A nanobody against a bacterial TerB family tellurite resistance protein

The surface in question on this TerB family protein is mostly helical, with short loops, and mixes hydrophobic side chains with polar and acidic ones. All structures and changes in binding described here come from computation, not from experiment.

Target: MTKDAFKERGKAFEARYFSKLSEEKAKALKNKLQKEHDLEELQNQTGITDTDLLGRLLDHGITAAEITSLTLFPIAYVAWADGKLDAKEKEAIAKACHDFGITKNSATMELMQSWLDHPTDEELFELWTQWMQALLEHMEPDDAKGFGINIKNKTLSVAKASRSFLGLGAAISHTEQEVLNKVQKVLQI

Starting nanobody: DVQLVESGGGVVQPGGSLRLSCVASGYLSSFDLIGWYRQAPGKEREKVAHILIGVAPFYADSAKGRFTISRDESKNTVYLQMNSLRPEDTAAYYCRAQRLLRREDYWGQGTLVTVSS

This is the structural model for those sequences.
């Protein structure tokens, strides 16, 4: 092996190293630009100026297309009350959502499916809380009350219907009721 | 600026039906709350029905079971299907669209519904 062959191996290593770094930098820039675009869209749609809140929404997959569907998060939150959700339970909840008029809006149903596929967490509940409180604050008082009652009743109806589809009876569990009580407190009803 | 234009009002006998339309000049999907209100002579304006994006429609008690609110995003139009009309449904009907957090609130000019024998 000659000196020149040794130098060529060194050059090949350096070229591969810098090419990998360049690819990583290009990907990082693309992701940054995409996030900035998504923040702008979400801010334009909602009027929210808190960029930390917008960023947290995006980190949970809540873009401008999904933000209004976030109002239905309690359905998934109650579904995960006991920490487990199998495929039959997911299907029963999806059927109940459809039967109670949660439309086949692709953004809404896609977001609901995403929440049912992965356990919901307390940060997403906090985001939902901040979103709901902002909406309720900007509503006339009678509208806010009716809206809160509508969300609670829809959540309860879906939980009851999904349990009936599974042959468990219509009564929701104690843990589901505790989660529903947390939701009701946020809705101020 | 957003303009809302209602149509479909008219005179109808009790028990009849009408479908009101509200065409928006902007994108309908950009509003959080879209609804129908009415004002009978000598009375205050009252809500009839609304759609909040992502939530099932809300109906006032006087409208439940008889009226249906819906929307067609492709036509930028919100509808109010009114069935089993009664004389007390006689009013001017107004379309309203809001972007709640942006504090934007738009009203149409109204369309008159008269229910009389």
């Amino acid at each position: 092996m000659t000196k020149d062959a040794f130098k060529e191996r060194g050059k090949a290593f350096e070229a591969r190293y810098f090419s990998k770094l360049s690819e990583e930098k290009a990907k990082a820039l693309k992701n940054k630009l995409q996030k900035e675009h998504d923040l702008e869209e979400l801010q334009n749609q909602t009027g929210i100026t808190d960029t930390d809140l917008l960023g947290r929404l995006l980190d949970h997959g809540i873009t401008a297309a999904e933000i209004t569907s976030l109002t239905l998060f309690p359905i998934a939150y109650v579904a995960w009350a006991d920490g487990k959700l199998d495929a039959k339970e997911k299907e029963a909840i999806a059927k109940a959502c459809h039967d109670f008029g949660i439309t086949k809006n692709s953004a809404t149903m896609e977001l609901m499916q995403s929440w049912l596929d992965h356990p919901t967490d307390e940060e997403l509940f906090e985001l939902w809380t901040q979103w709901m409180q902002a909406l309720l604050e900007h509503m006339e008082p009678d509208d806010a009350k009716g809206f809160g009652i509508n969300i609670k009743n829809k959540t309860l109806s879906v939980a009851k219907a999904s349990r009936s589809f599974l042959g468990l009876g219509a009564a929701i569990s104690h843990t589901e009721q505790e989660v529903l009580n947390k939701v009701q407190k946020v809705l101020q009803i | 600026d957003v303009q809302l234009v209602e149509s479909g009002g008219g005179v109808v006998q009790p028990g009849g039906s009408l479908r009101l339309s509200c065409v928006a000049s902007g994108y309908l999907s950009s509003f959080d709350l879209i609804g129908w209100y009415r004002q009978a002579p000598g009375k205050e304006r009252e809500k009839v029905a609304h759609i909040l994006i992502g939530v099932a429609p809300f109906y006032a008690d006087s409208a439940k079971g008889r009226f249906t609110i819906s929307r067609d995003e492709s036509k930028n139009t919100v509808y109010l299907q009114m069935n089993s009309l009664r004389p007390e449904d006689t009013a001017a009907y107004y379309c309203r669209a809001q972007r709640l957090l942006r504090r934007e609130d738009y009203w149409g000019q109204g369309t008159l519904v008269t229910v009389s024998s």

Numbering is sequential along each chain and follows no antibody scheme. Mutations are always in the nanobody, and each candidate is compared with the parent, the best design so far. The starting design has no reliably modelled position on the target.

Candidate 1. L100H and R102Y change two CDR3 residues, neither with known contacts. The candidate ranks worse. Its placement is also uncertain, so no contact explains the drop.

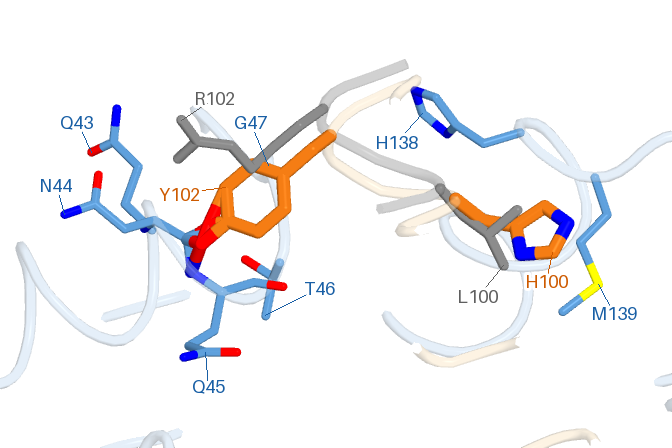
R102Y and L100H near target Asn44, Gly47 and His138, with old side chains gray, new ones orange and target residues blue. Dashes in these pictures mark polar contacts in a single prediction; the text follows the consensus of the predictions, so the two can differ.

Candidate 2. S29T, A56K and L101F alter one residue in each CDR of the unplaced parent. Computed binding goes down. There is still no dependable pose, and the mutations cannot be judged separately.

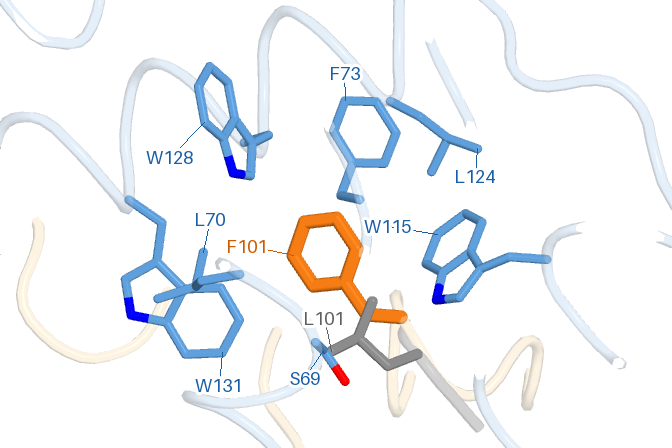
L101F near target Phe73, Trp128 and Trp131, with the old binder laid onto the new pose.

Candidate 3. L33I moves the branch point of a CDR1 side chain with no established contacts. The ranking is about the same and the pose stays unresolved, so the parent is kept.

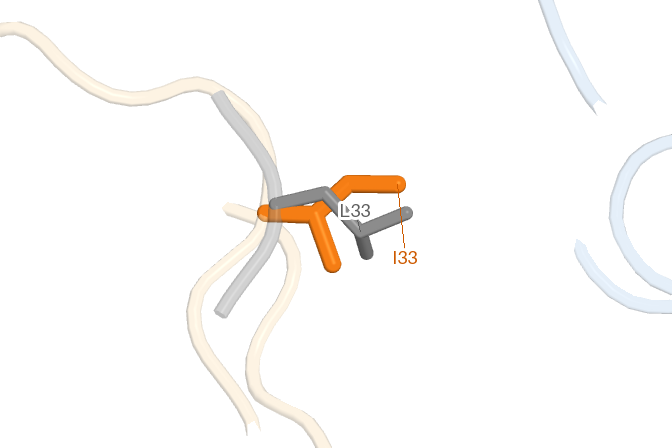
L33I, with no target residue close enough to draw.

Candidate 4. L52M puts a more flexible side chain at a CDR2 position whose partners are unknown. Computed binding hardly moves, no convincing pose emerges, and the mutation is dropped.

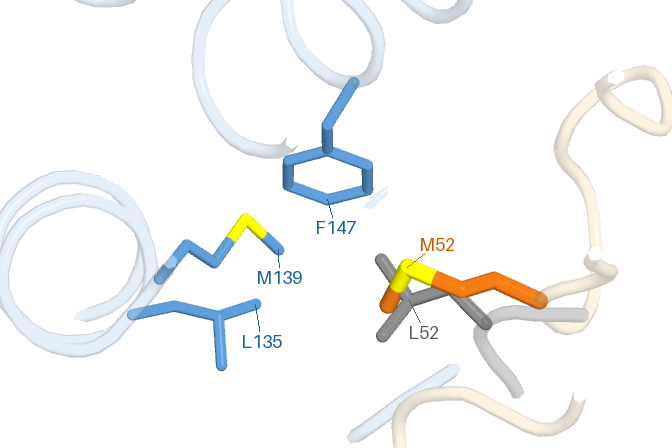
L52M near target Leu135, Met139 and Phe147.

Candidate 5. F58L replaces a CDR2 aromatic ring, also without known partners, with a smaller aliphatic group. The candidate is predicted to bind far better and becomes the parent. The nanobody now has a defined pose, with its Leu58 against target Asp143, Gly146 and Phe147. Glycine leaves a shallow spot on the helix, which leucine probably fits better than a rigid ring does.

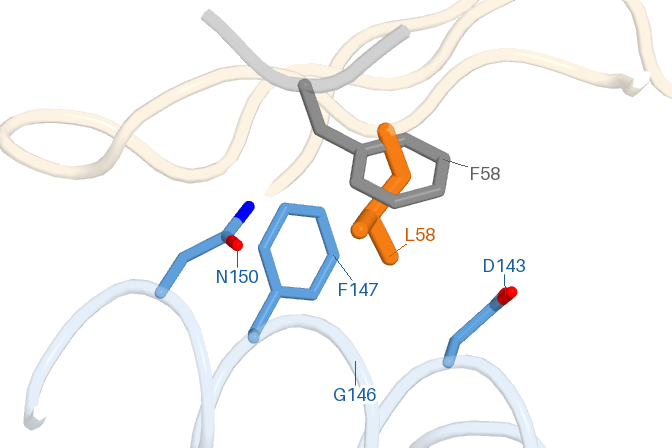
F58L near target Asp143, Gly146, Phe147 and Asn150.

Candidate 6. A56S, L58G and L100A change three contacting residues. In CDR2, Ala56 rests on target Asn150 and hydrogen-bonds to it through the backbone, while Leu58 covers the Gly146 area. In CDR3, Leu100 lies on target Leu135 and His138. Computed binding falls sharply. The defined pose is lost, plausibly because two leucines are cut back at once.

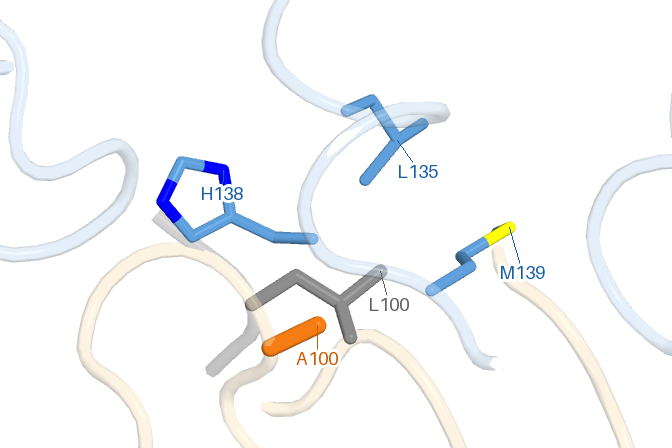
L100A near target Leu135, His138 and Met139.

Candidate 7. I53L changes a CDR2 residue that leans on target Thr68. It ranks about level with the parent and is not kept. Leu53 reaches target Thr71, Leu135 and Phe147, and nanobody Arg96 gains a salt bridge to target Glu140. However, nanobody Asp32 leaves Leu135, and Leu33 and His50 leave Phe147, so gains and losses may cancel.

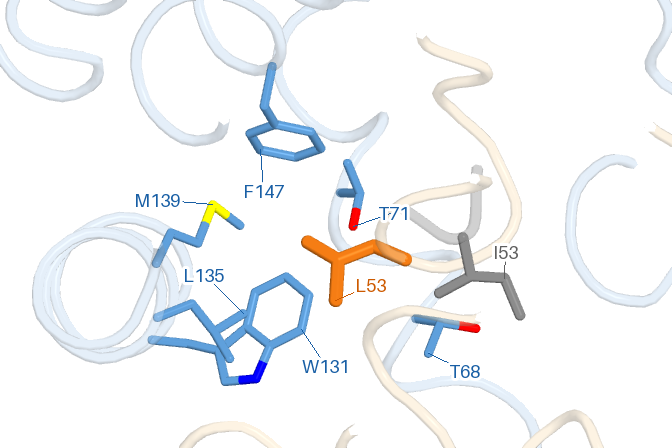
I53L near target Thr68, Thr71, Leu135 and Phe147.

Candidate 8. I53L, again at the Thr68 contact, is paired with P57T in CDR2, where the proline backbone hydrogen-bonds to target Asn150. The pair is more likely to bind, by the model, and both mutations are carried forward. Leu53 sits among target Thr71, Trp131, Leu135 and Phe147, and the Arg96 salt bridge appears again. Thr57 only grazes Asn150. Since I53L alone changes little, P57T makes the difference in this background. Its own contacts do not explain why; removing proline may let the loop settle.

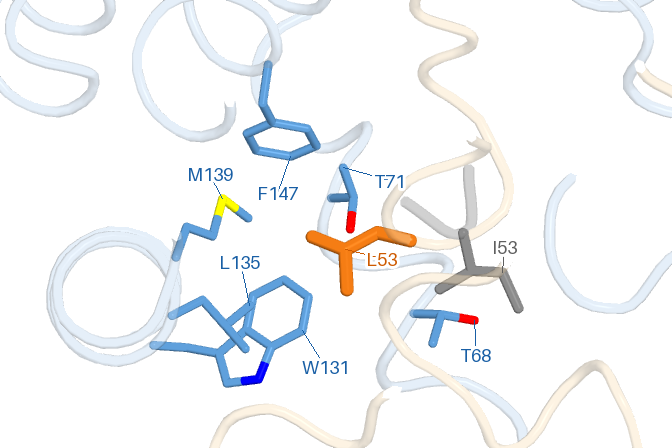
I53L near target Thr71, Trp131, Leu135 and Phe147.

Candidate 9. D32N, L58V and R103G replace a CDR1 aspartate that brushes target Leu135, the leucine on Gly146, and a CDR3 arginine that brushes His138. The candidate ranks far worse. Asn32 skims Trp131 and Leu135, Val58 still covers Gly146, and Gly103 has no lasting contact. Nanobody Leu101 even adds target Thr46. These small shifts do not account for so large a drop.

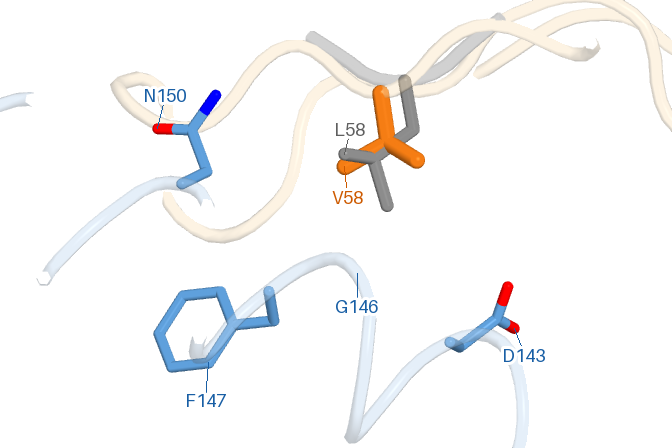
L58V near target Asp143, Gly146, Phe147 and Asn150.

Candidate 10. L53N, R102L and R103G replace the leucine beside target Trp131 and both CDR3 arginines. Arg102 lies along target Asn44, Thr46 and Gly47 and hydrogen-bonds to the Asn44 backbone; Arg103 is marginal. Binding is predicted to be worse. Asn53 hydrogen-bonds to Thr71 but gives up Trp131 and Leu135, Leu102 loses Asn44, and nanobody Leu100 slips off Leu135. A polar group in a hydrophobic patch and the missing arginine bond are both plausible costs.

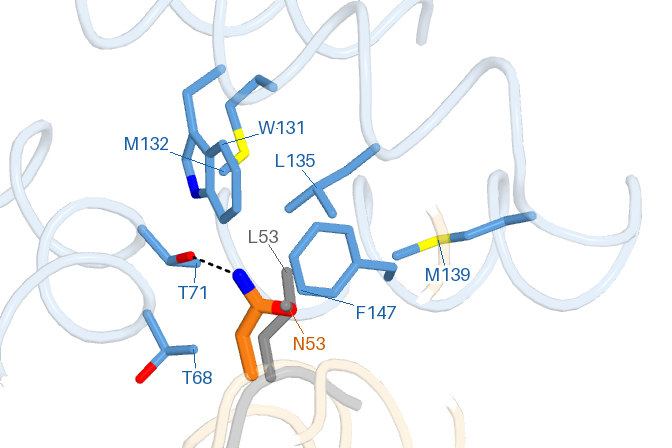
L53N near target Thr68, Thr71, Trp131, Leu135 and Phe147.

Candidate 11. L52F and L101Y introduce two rings. Leu52 touches target Phe147, while Leu101 spans Gly47, Ala134, Leu135 and His138. By the model, this candidate is less likely to bind. Phe52 adds Met139 and Asp143, but Tyr101 trades Ala134 and Leu135 for Asn44, and nanobody Leu100 loses His138. Tyrosine may be too large for the leucine's niche, though it is not tested alone.

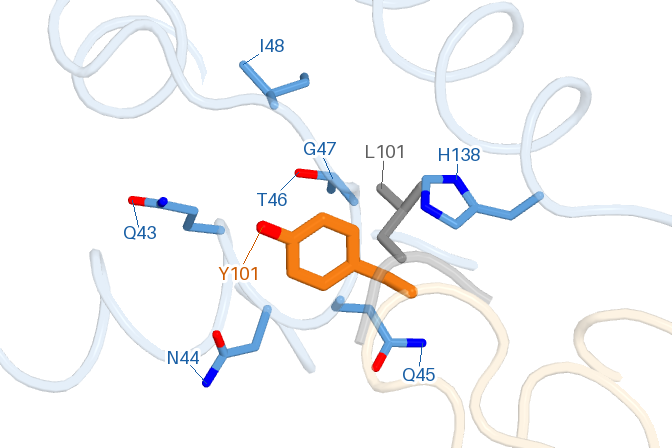
L101Y near target Asn44, Gly47 and His138.

Candidate 12. L53F, T57P and L58F alter the CDR2 residues at target Trp131, Asn150 and Gly146, the last two reverting to their starting identities. Computed binding goes down steeply. Phe53 keeps the leucine's partners and adds Thr68, and Pro57 stays marginal. Phe58 finds no stable contact, and nanobody Ala56 comes off Asn150. Undoing two earlier gains is the likeliest cause.

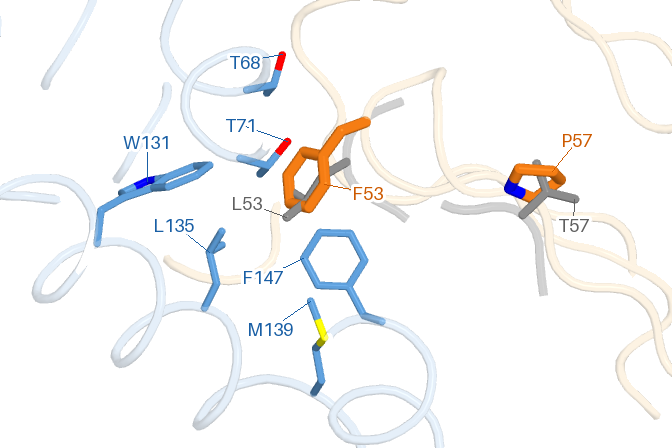
L53F and T57P near target Thr71, Trp131, Leu135 and Phe147.

Candidate 13. L33R, L53F and R99L change a leucine that grazes target Asp143, the leucine in the Trp131 patch, and a CDR3 arginine with no persistent partner. The result ranks worse. Arg33 forms a salt bridge to Asp143, Phe53 gains Thr68 and Met139 but loses Trp131, and Leu99 skims Gln45. Meanwhile, nanobody Arg96 loses Glu140, and Leu100 loses Leu135 and His138. The new charge pair apparently cannot make up for the disturbed CDR3.

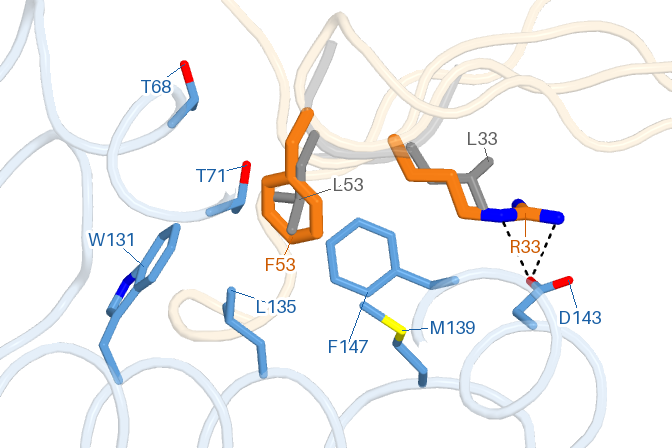
L53F and L33R near target Trp131, Leu135, Asp143 and Phe147.

Candidate 14. L33E, L58M and R103T replace residues at the edge of target Asp143, on Gly146 and at the edge of His138. The candidate is predicted to bind worse. Met58 and Thr103 keep similar contacts, but Glu33 brings a negative charge close to Asp143, and the Arg96 salt bridge is lost. Repulsion from this acidic surface may contribute.

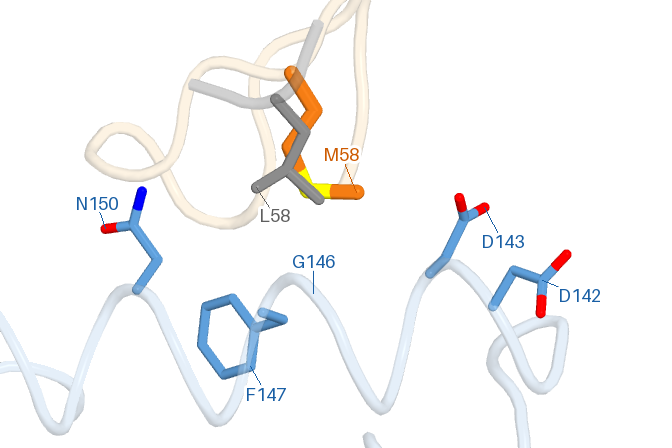
L58M near target Asp143, Gly146, Phe147 and Asn150.

Candidate 15. L100F enlarges the CDR3 residue lying on target Leu135, His138 and Met139. Computed binding is essentially unchanged, and the parent stays. Phe100 touches the same residues, which suggests room for a ring but little benefit from it.

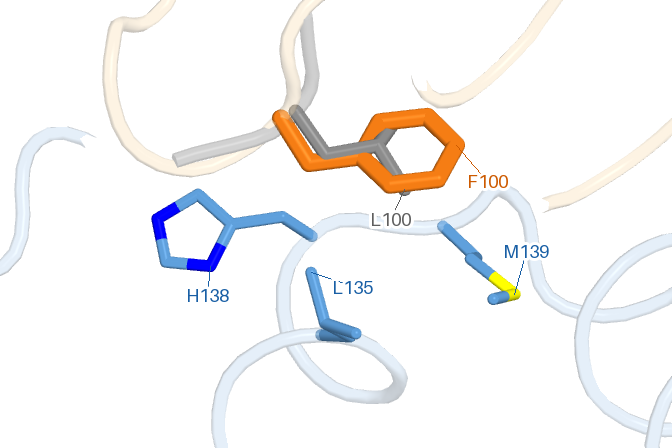
L100F near target Leu135, His138 and Met139.

Candidate 16. L28I changes a CDR1 residue with no regular target contact, and R103G removes the arginine brushing His138. The candidate ranks about the same and is set aside. Neither new residue engages the target. Arg103 appears dispensable, pointing to the other mutations as the cause of the losses in candidates 9 and 10.

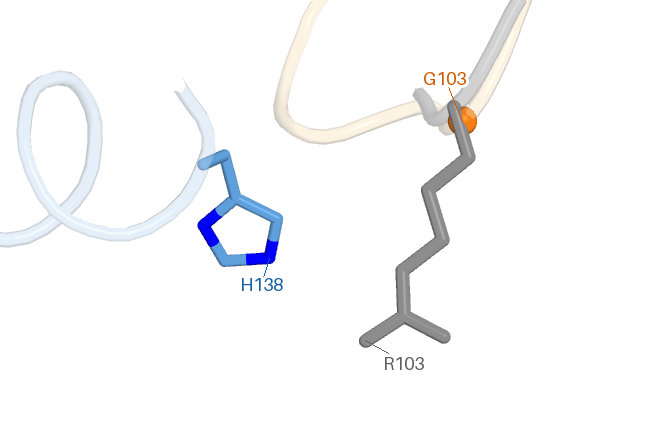
R103G near target His138.

Candidate 17. L52I, G54N and L100Y change the leucine on target Phe147, a CDR2 glycine without a steady partner, and the leucine on Leu135, His138 and Met139. Computed binding goes up, and all three are kept. Ile52 adds Asp143, Asn54 hydrogen-bonds to Thr68, and Tyr100 retains the leucine's partners. The backbone of nanobody Ser30 also bonds to target Gln45. The added polar contacts may help, but no single mutation can be credited.

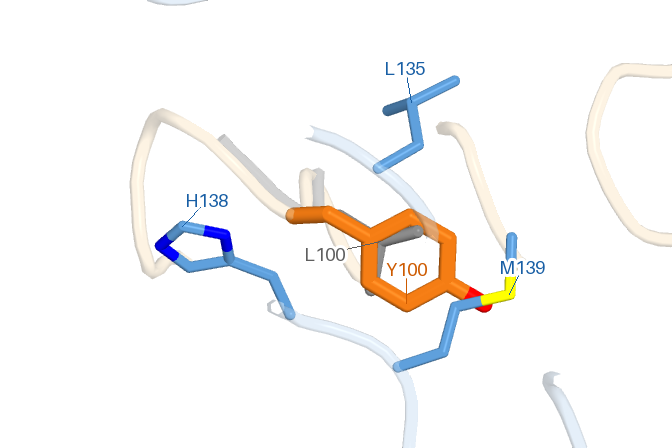
L100Y near target Leu135, His138 and Met139.

Candidate 17 is the best design overall, ranking far better than the start, with a confidently modelled interface. It carries L52I, I53L, G54N, P57T, F58L and L100Y.

Final nanobody: DVQLVESGGGVVQPGGSLRLSCVASGYLSSFDLIGWYRQAPGKEREKVAHIILNVATLYADSAKGRFTISRDESKNTVYLQMNSLRPEDTAAYYCRAQRYLRREDYWGQGTLVTVSS

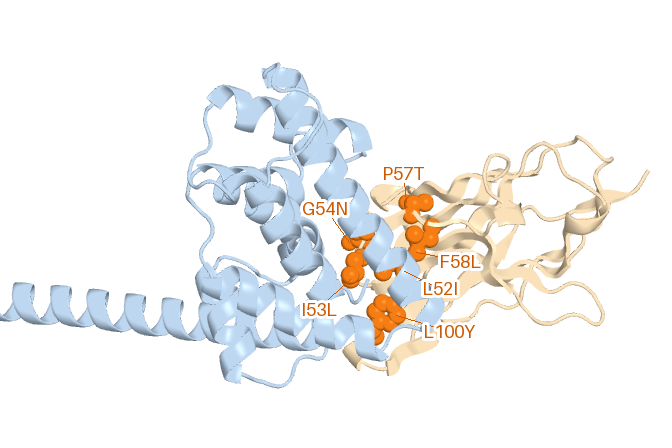
The final complex, with the target pale blue, the nanobody pale orange and side chains that differ from the start as orange spheres.

The predictions favor a hydrophobic center built from medium-sized side chains. In CDR2, Leu58 covers target Gly146 and is the clearest single gain. Leu53 sits among target Thr71, Trp131, Leu135 and Phe147, and works best with threonine rather than proline at nanobody position 57. Ile52 and Ala56 also cover Phe147. In CDR3, position 100 accepts leucine or an aromatic ring against target Leu135, His138 and Met139, while Leu101 fits beside Gly47 and Ala134.

Polar contacts surround this center in the final model. Nanobody Lys47 and Arg96 pair with target Asp143 and Glu140, respectively. Hydrogen bonds link nanobody His50 to target Asp143, Asn54 to Thr68, and Arg102 to the Asn44 backbone, as well as the Ser30 and Val55 backbones to Gln45 and Lys154.

The predictions argue against phenylalanine at nanobody position 58. Less firmly, since these changes come in combinations, they also disfavor trimming positions 58 and 100, asparagine or phenylalanine at 53, a ring at 101, losing Arg102, and either charge at 33.